# Mutating a minibinder against a DUF3303 protein

The target was a DUF3303 domain-containing protein from Actinomycetes.

Target sequence: MPLFMVIEHYVHGARVVYERFAAQGRMLPDGVSFIDSWIVDEPEPRTCYQLMRAPDREALDLWISRWSDVMDVECFPVIDSATAQSRRSPASAGDA

Starting binder sequence: LEEALRPTEDEMESLRFIMRQLEEYFEFVAENGPEHEDELMFSFEDIVMMFIRFLANFVQGVAERLAEALRRQRRQQQ

Backbone model:
């Protein structure tokens, strides 16, 4: 199942995002799952990188629509480094 | 019926988040004093309100799950 990196920009502040999360959880639709997230280390939380699994972009967009009033979201498919290296020639894997 | 009473994973995650906010609040106040509370994203009152909203949503979720479980049970008996 495809992986997506989701970049969440807390353009209205992190407070409203965290309040909704505390009240309602992630509100994941069927087939969409949360794997992990990392927030950029700043005095105020503004940007979160979130790894998610979904069958396709349309399913992920349903989840995004539940949050788009409190954040701006960028989203793109990702693969792990091992998968990326196995798709490229061995010469590319040797670069230091 | 018993499954309707169990918290969902989303509900458990929300509760853990609230408990972490409370823990962080008391750690901050112990280190810095309560007069510096406005430096925190969430005051004690904010965390209490967060928990009250969580409870309201949890109770509603249990009621909905219980109602559905009872409807399924009645259909199976008829």
């Amino acid at each position: 199942m495809p992986l997506f990196m989701v970049i969440e920009h807390y353009v209205h502040g992190a407070r409203v995002v965290y309040e909704r999360f505390a009240a309602q959880g992630r509100m994941l639709p069927d087939g969409v799952s949360f794997i992990d997230s990392w927030i950029v280390d700043e005095p105020e939380p503004r940007t979160c990188y979130q790894l998610m699994r979904a069958p396709d972009r349309e399913a992920l967009d349903l989840w995004i629509s539940r949050w788009s009033d409190v954040m701006d979201v960028e989203c793109f498919p990702v693969i792990d480094s091992a998968t990326a290296q196995s798709r490229r020639s061995p010469a590319s894997a040797g670069d230091a | 019926l018993e499954e309707a009473l169990r918290p969902t994973e989303d509900e458990m995650e929300s509760l853990r988040f609230i408990m972490r906010q409370l823990e962080e609040y008391f750690e901050f106040v112990a280190e810095n004093g309560p007069e510096h509370e406005d430096e925190l994203m969430f005051s004690f009152e904010d965390i209490v309100m967060m928990f009250i909203r969580f409870l309201a949503n949890f109770v509603q979720g249990v009621a909905e799950r219980l109602a559905e479980a009872l409807r399924r049970q009645r259909r199976q008996q008829q």

Every structure and binding outcome described here was computed, not measured.

## Design 1: F42→D

The F42→D variant was predicted to bind far more weakly than the template, the best design so far, which at this point was the starting binder. F42, in a binder loop, had packed against the target's R15, Y18 and E19. With aspartate there, no reliable binding pose emerged. A small, charged side chain probably could not replace the ring's broad nonpolar surface, and the template was kept.

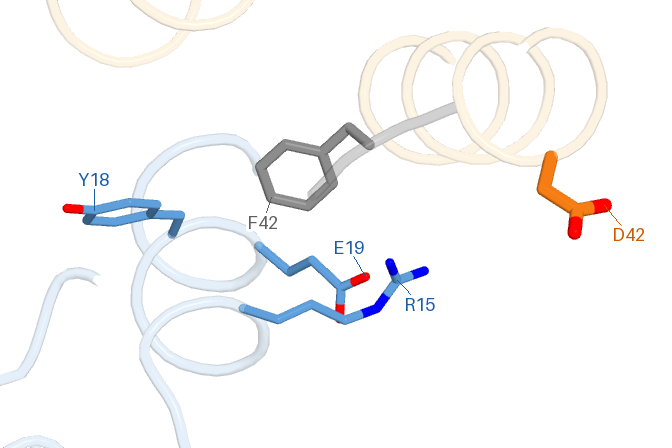
F42→D laid onto the earlier pose near target R15, Y18 and E19, with the old side chain gray, the new one orange and target residues blue. Each close-up shows one of several predicted models, with close polar atoms joined by dashes; the discussion ignores those that don't recur across predictions.

## Design 2: S14→I

With S14→I, predicted engagement with the target intensified. In the binder's first helix, S14 had touched target A22 and hydrogen-bonded to the backbone of F21, A22 and G25. Isoleucine gave up those bonds and packed against A22 and G25, small residues that plausibly left room for a larger nonpolar group. Elsewhere, binder R53 gained target A23, while binder D10 lost G25 and M27, and binder I18 lost A22. This design became the template.

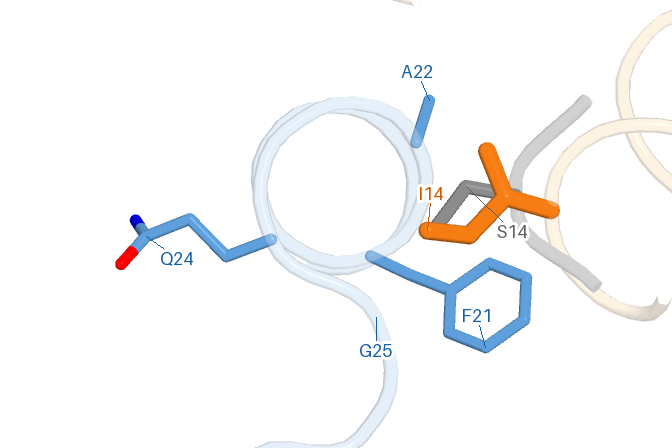
S14→I beside target F21, A22, Q24 and G25.

## Design 3: F42→I

Modelled next was F42→I, which appeared to impair binding. Isoleucine only grazed target R15 and no longer packed on Y18 or E19. Binder M41 lost target P45, and binder D46 came close to the like-charged target E19. A hydrophobic side chain alone was evidently not enough for this loop position.

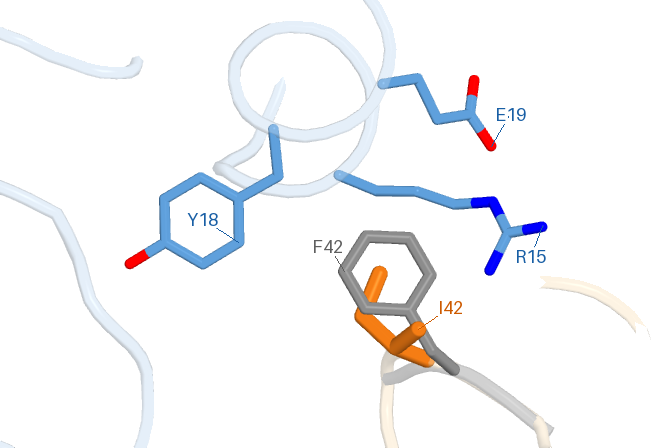
F42→I beside target R15, Y18 and E19.

## Design 4: F42→Y

Following F42→Y, the complex was predicted to be far less stable. Tyrosine adds only a hydroxyl to the ring that had rested on target R15, Y18 and E19, yet no dependable pose was found. The hydroxyl may have been hard to accommodate, but without a pose the cause remained uncertain.

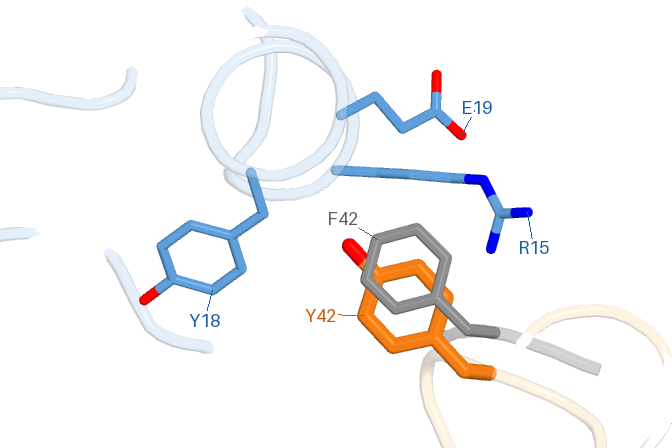
F42→Y near target R15, Y18 and E19.

## Design 5: F17→E

Against the template, the F17→E variant was expected to bind much more weakly. F17, in the binder's first helix, had lain against target Y18, F21 and A22. Glutamate kept F21 and A22 but lost Y18, and a new contact between binder I14 and target Q24 did not compensate. A carboxylate seemed ill suited to this largely nonpolar patch.

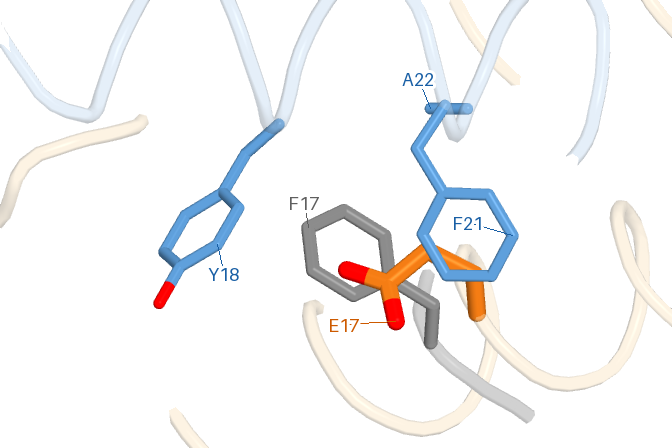
F17→E beside target Y18, F21 and A22.

## Design 6: E13→I

The E13→I variant's predicted hold on the target faded. In the template's first helix, E13 packed on target F21 and R26 and formed a salt bridge with R26. Isoleucine retained only F21, which suggested that pairing with the arginine was worth more here than added hydrophobicity.

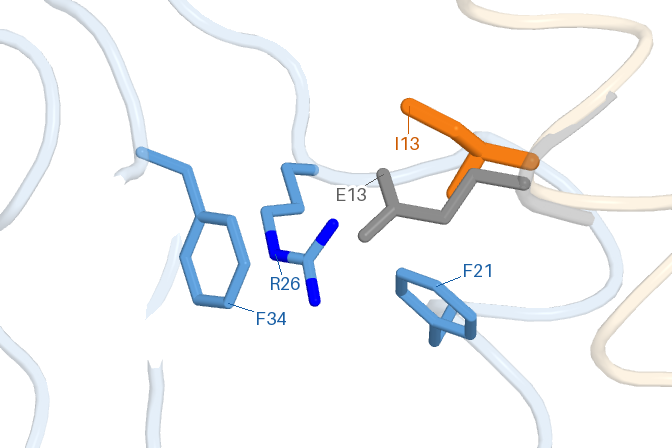
E13→I near target F21, R26 and F34.

## Design 7: F17→D

In the model, F17→D appeared to impair binding severely. Aspartate, shorter than glutamate, touched only target F21 and lost both Y18 and A22. It probably combined poor coverage of the patch with the cost of moving a charge away from water.

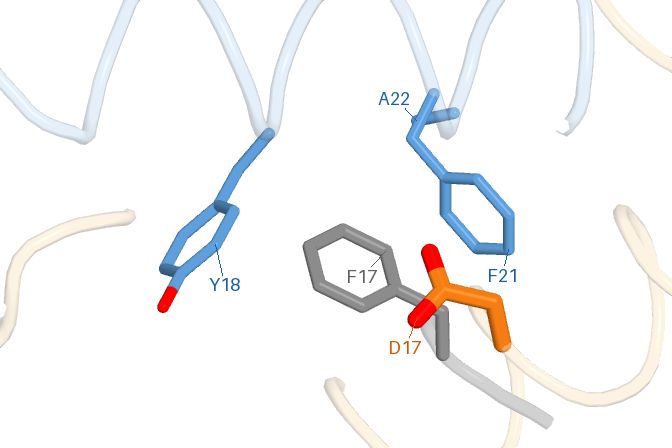
F17→D near target Y18, F21 and A22.

## Design 8: F42→W

After F42→W, the computed complex was less stable. Tryptophan still packed against target R15, Y18 and E19, but the neighboring binder M41 lost target A14. The larger ring may have disturbed how the loop sat, so reaching the same partners did not guarantee an equally good fit.

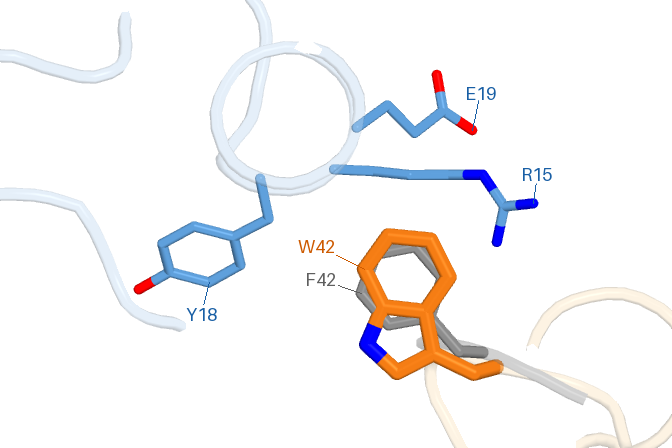
F42→W beside target R15, Y18 and E19.

## Design 9: F17→I

Compared with the template, the F17→I variant was predicted to bind far more weakly. Isoleucine preserved the packing on target F21 and A22 but missed Y18. Because this replacement was uncharged, the result suggested that the position needed phenylalanine's reach and flat face as well as its nonpolar character.

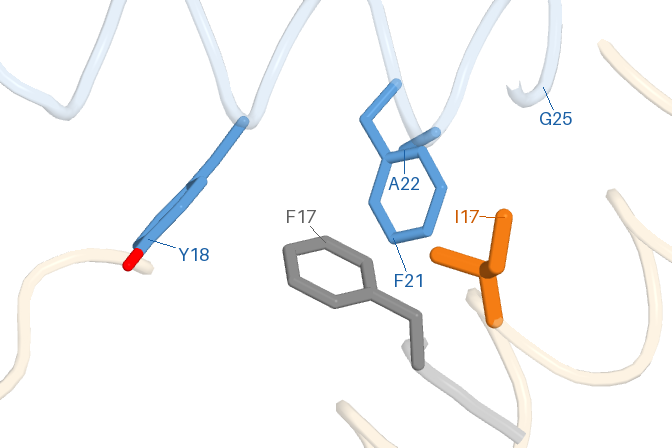
F17→I near target Y18, F21, A22 and G25.

## Design 10: R53→T

With R53→T, engagement with the target likely remained about steady. R53, in the binder's second helix, had packed on target A23, and threonine did the same. That contact apparently required neither a long side chain nor a positive charge. The template kept R53.

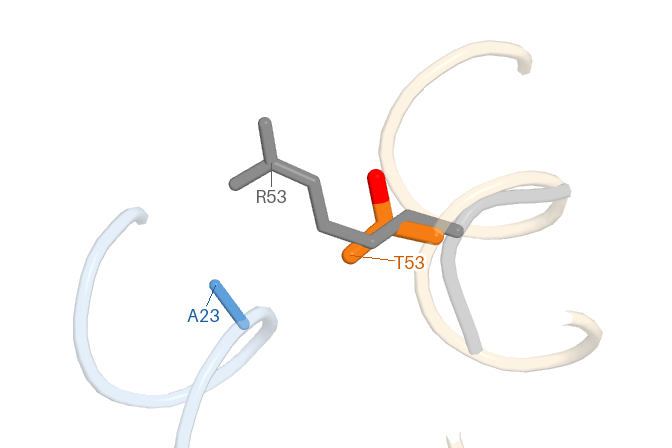
R53→T beside target A23.

## Design 11: F17→V

The mutation F17→V appeared to reduce modelled binding sharply. Valine reached target F21 but neither Y18 nor A22. Every replacement tried for binder F17 had lost Y18, which pointed to the value of a ring able to span the target's aromatic pair.

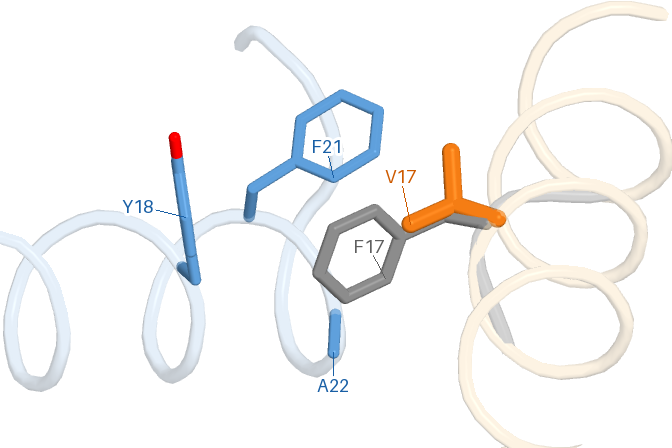
F17→V near target Y18, F21 and A22.

## Design 12: M50→H

Following M50→H, the complex was predicted to be about equally stable. Methionine in the binder's second helix had packed on target A22, and histidine maintained that contact. The position seemed to tolerate a more polar side chain of similar size, but the mutation was not carried forward.

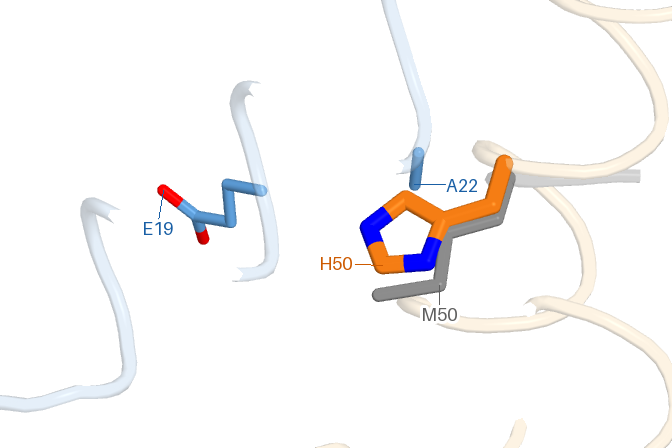
M50→H near target E19 and A22.

## Design 13: F42→M

Relative to the template, the F42→M variant had much weaker predicted binding. Methionine kept target Y18 but lost R15 and E19. Binder M50 picked up E19 without rescuing the design. A flexible chain probably could not reproduce the flat surface of phenylalanine.

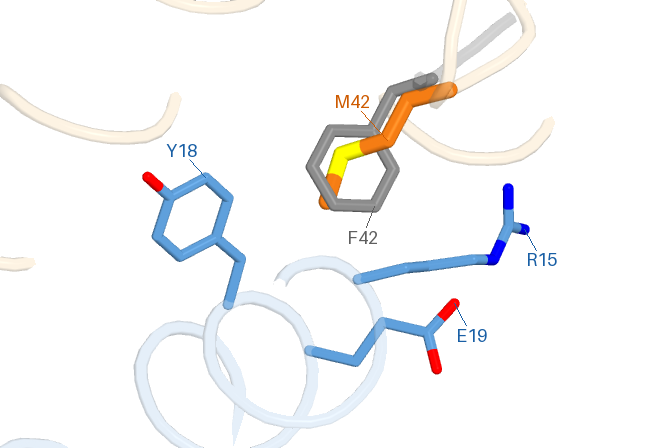
F42→M near target R15, Y18 and E19.

## Design 14: M41→E

The M41→E variant's expected engagement with the target fell steeply. From the binder's loop, M41 had packed among target A14, R15, Y18 and P45, with a backbone hydrogen bond to R15. The glutamate variant could not be placed with confidence. Despite the nearby arginine, this site seemed to call for nonpolar packing rather than a negative charge.

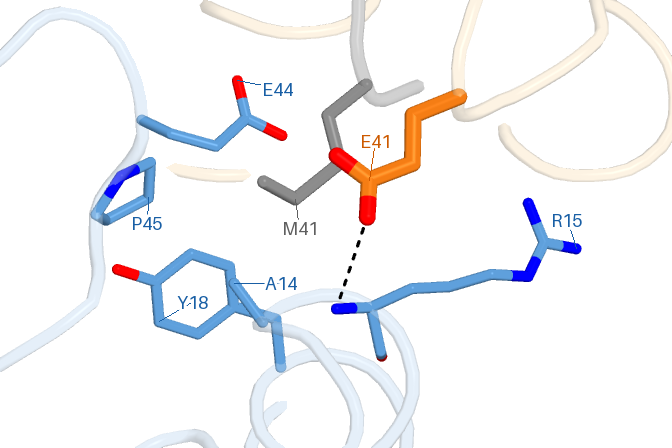
M41→E near target A14, R15, Y18, E44 and P45.

## Design 15: E13→D

When E13→D was modelled, it appeared to enhance binding. Aspartate gave up glutamate's packing on target F21 but kept the salt bridge with R26. Binder D10, a helical turn away, regained target G25 and formed both a salt bridge with R26 and a hydrogen bond to its backbone. The shorter side chain may have let the two acids share the arginine. This design became the template, carrying I14 and D13.

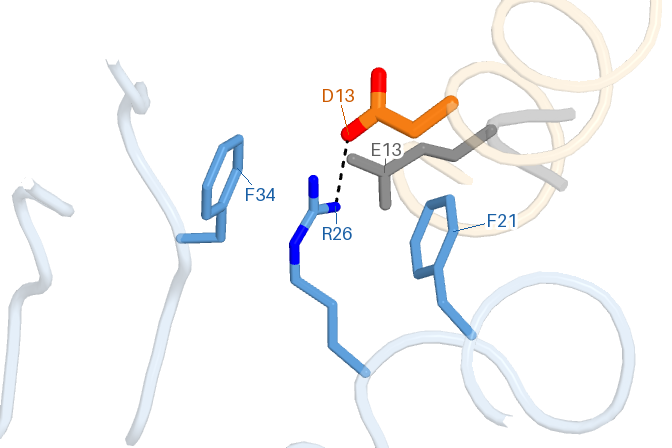
E13→D near target F21, R26 and F34.

## Design 16: F42→I in the updated template

With F42→I made in the updated template, the predicted complex was far less stable. Isoleucine packed on target Y18 but lost R15 and E19. Away from the loop, binder D10 lost target G25 and its salt bridge with R26, and binder I14 lost a contact the template made with target F21. The loop's ring may therefore have helped seat the first helix too.

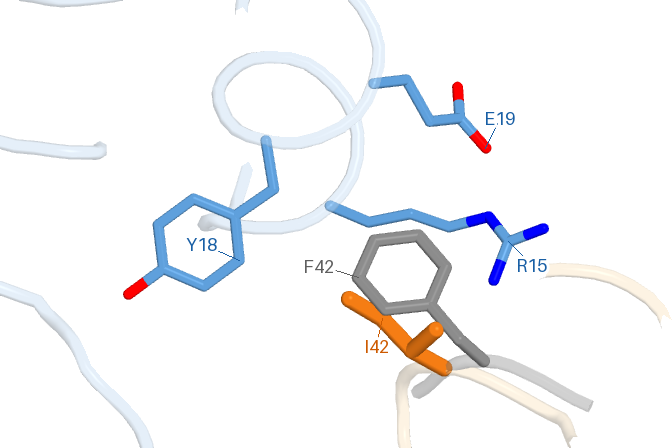
F42→I in the updated template, near target R15, Y18 and E19.

## Design 17: F26→L

The F26→L variant and the template were predicted to bind about equally. Binder F26, in the first helix, had no persistent contact with the target, and neither did leucine. An exchange of nonpolar residues outside the interface understandably mattered little, and F26 was retained.

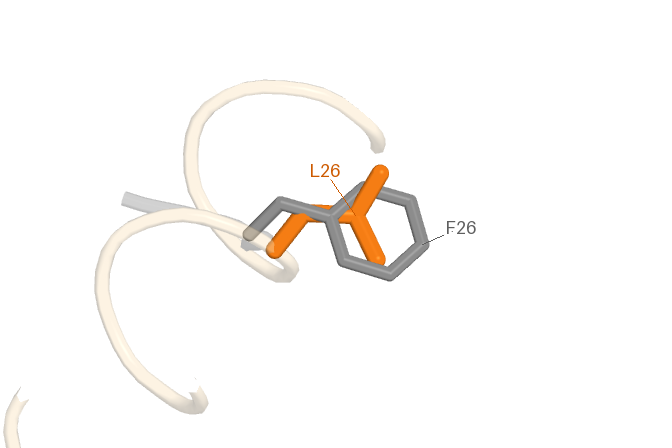
F26→L in the binder, with no target residue close enough to be drawn.

## Design 18: E9→Q

With E9→Q, modelled engagement with the target strengthened. E9, in the binder's first helix, had made no lasting target contact. Glutamine brushed target R26, F34 and I35, while binder D10 gained packing on R26. Removing a charge beside the acidic D10 and D13 may have helped this region settle, though such light contacts did not fully explain the gain. This design became the template.

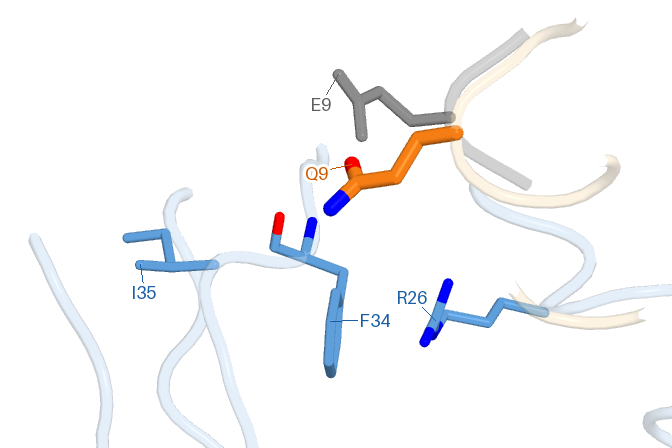
E9→Q near target R26, F34 and I35.

## Design 19: D13→Y

In the model, D13→Y appeared to impair binding greatly. Binder D13 had packed against target R26 and formed a salt bridge with it. Tyrosine lost both interactions and rested on target F34 instead. As with isoleucine here, nonpolar contact seemed a poor exchange for the charge pair, and the template kept D13.

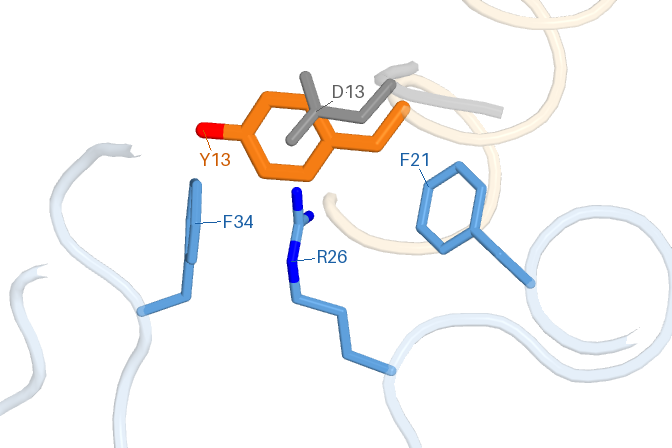
D13→Y near target F21, R26 and F34.

## The final design

The best design combined S14→I, E13→D and E9→Q. It was predicted to bind far better than the starting binder, and its interface was modelled with confidence.

Final binder sequence: LEEALRPTQDEMDILRFIMRQLEEYFEFVAENGPEHEDELMFSFEDIVMMFIRFLANFVQGVAERLAEALRRQRRQQQ

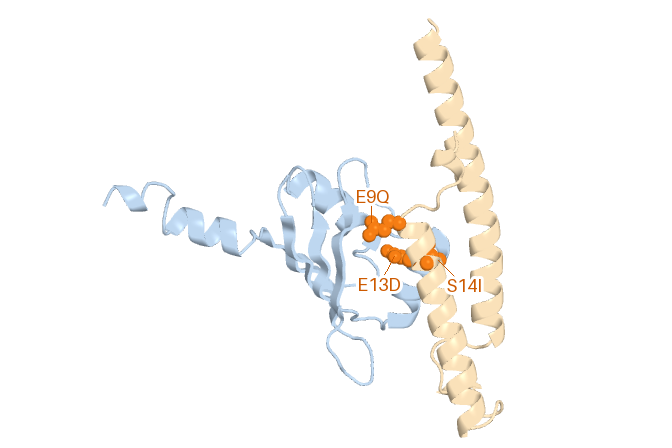
The whole final complex, with the target pale blue, the binder pale orange and the side chains that differ from the start as orange spheres.

## What this target wants from a binder

The predictions favored close nonpolar packing along the target helix running from A14 to A23. Binder F17 covered Y18, F21 and A22, binder F42 lay against R15, Y18 and E19, and binder M41 fitted among A14, R15, Y18 and P45. At binder position 14, isoleucine against target F21, A22 and G25 was preferred to a hydrogen-bonding serine.

At the target's R26, the predictions favored acidic partners. Binder D10 and D13 both paired with it, and aspartate did better than glutamate at position 13. Nearby, at binder position 9, neutral glutamine was preferred to glutamate.

In the binder's second helix, positions 50 and 53 touched target A22 and A23 and tolerated the replacements tried. Binder D46 formed a salt bridge with target R15, and binder N57 hydrogen-bonded to the backbone of target A23, but neither was tested by mutation.

The changes to avoid, according to the predictions, were acids at binder positions 17, 41 and 42, aliphatic substitutes for F17 or F42, and loss of the acid at position 13. At position 42, even tyrosine and tryptophan fell short of phenylalanine.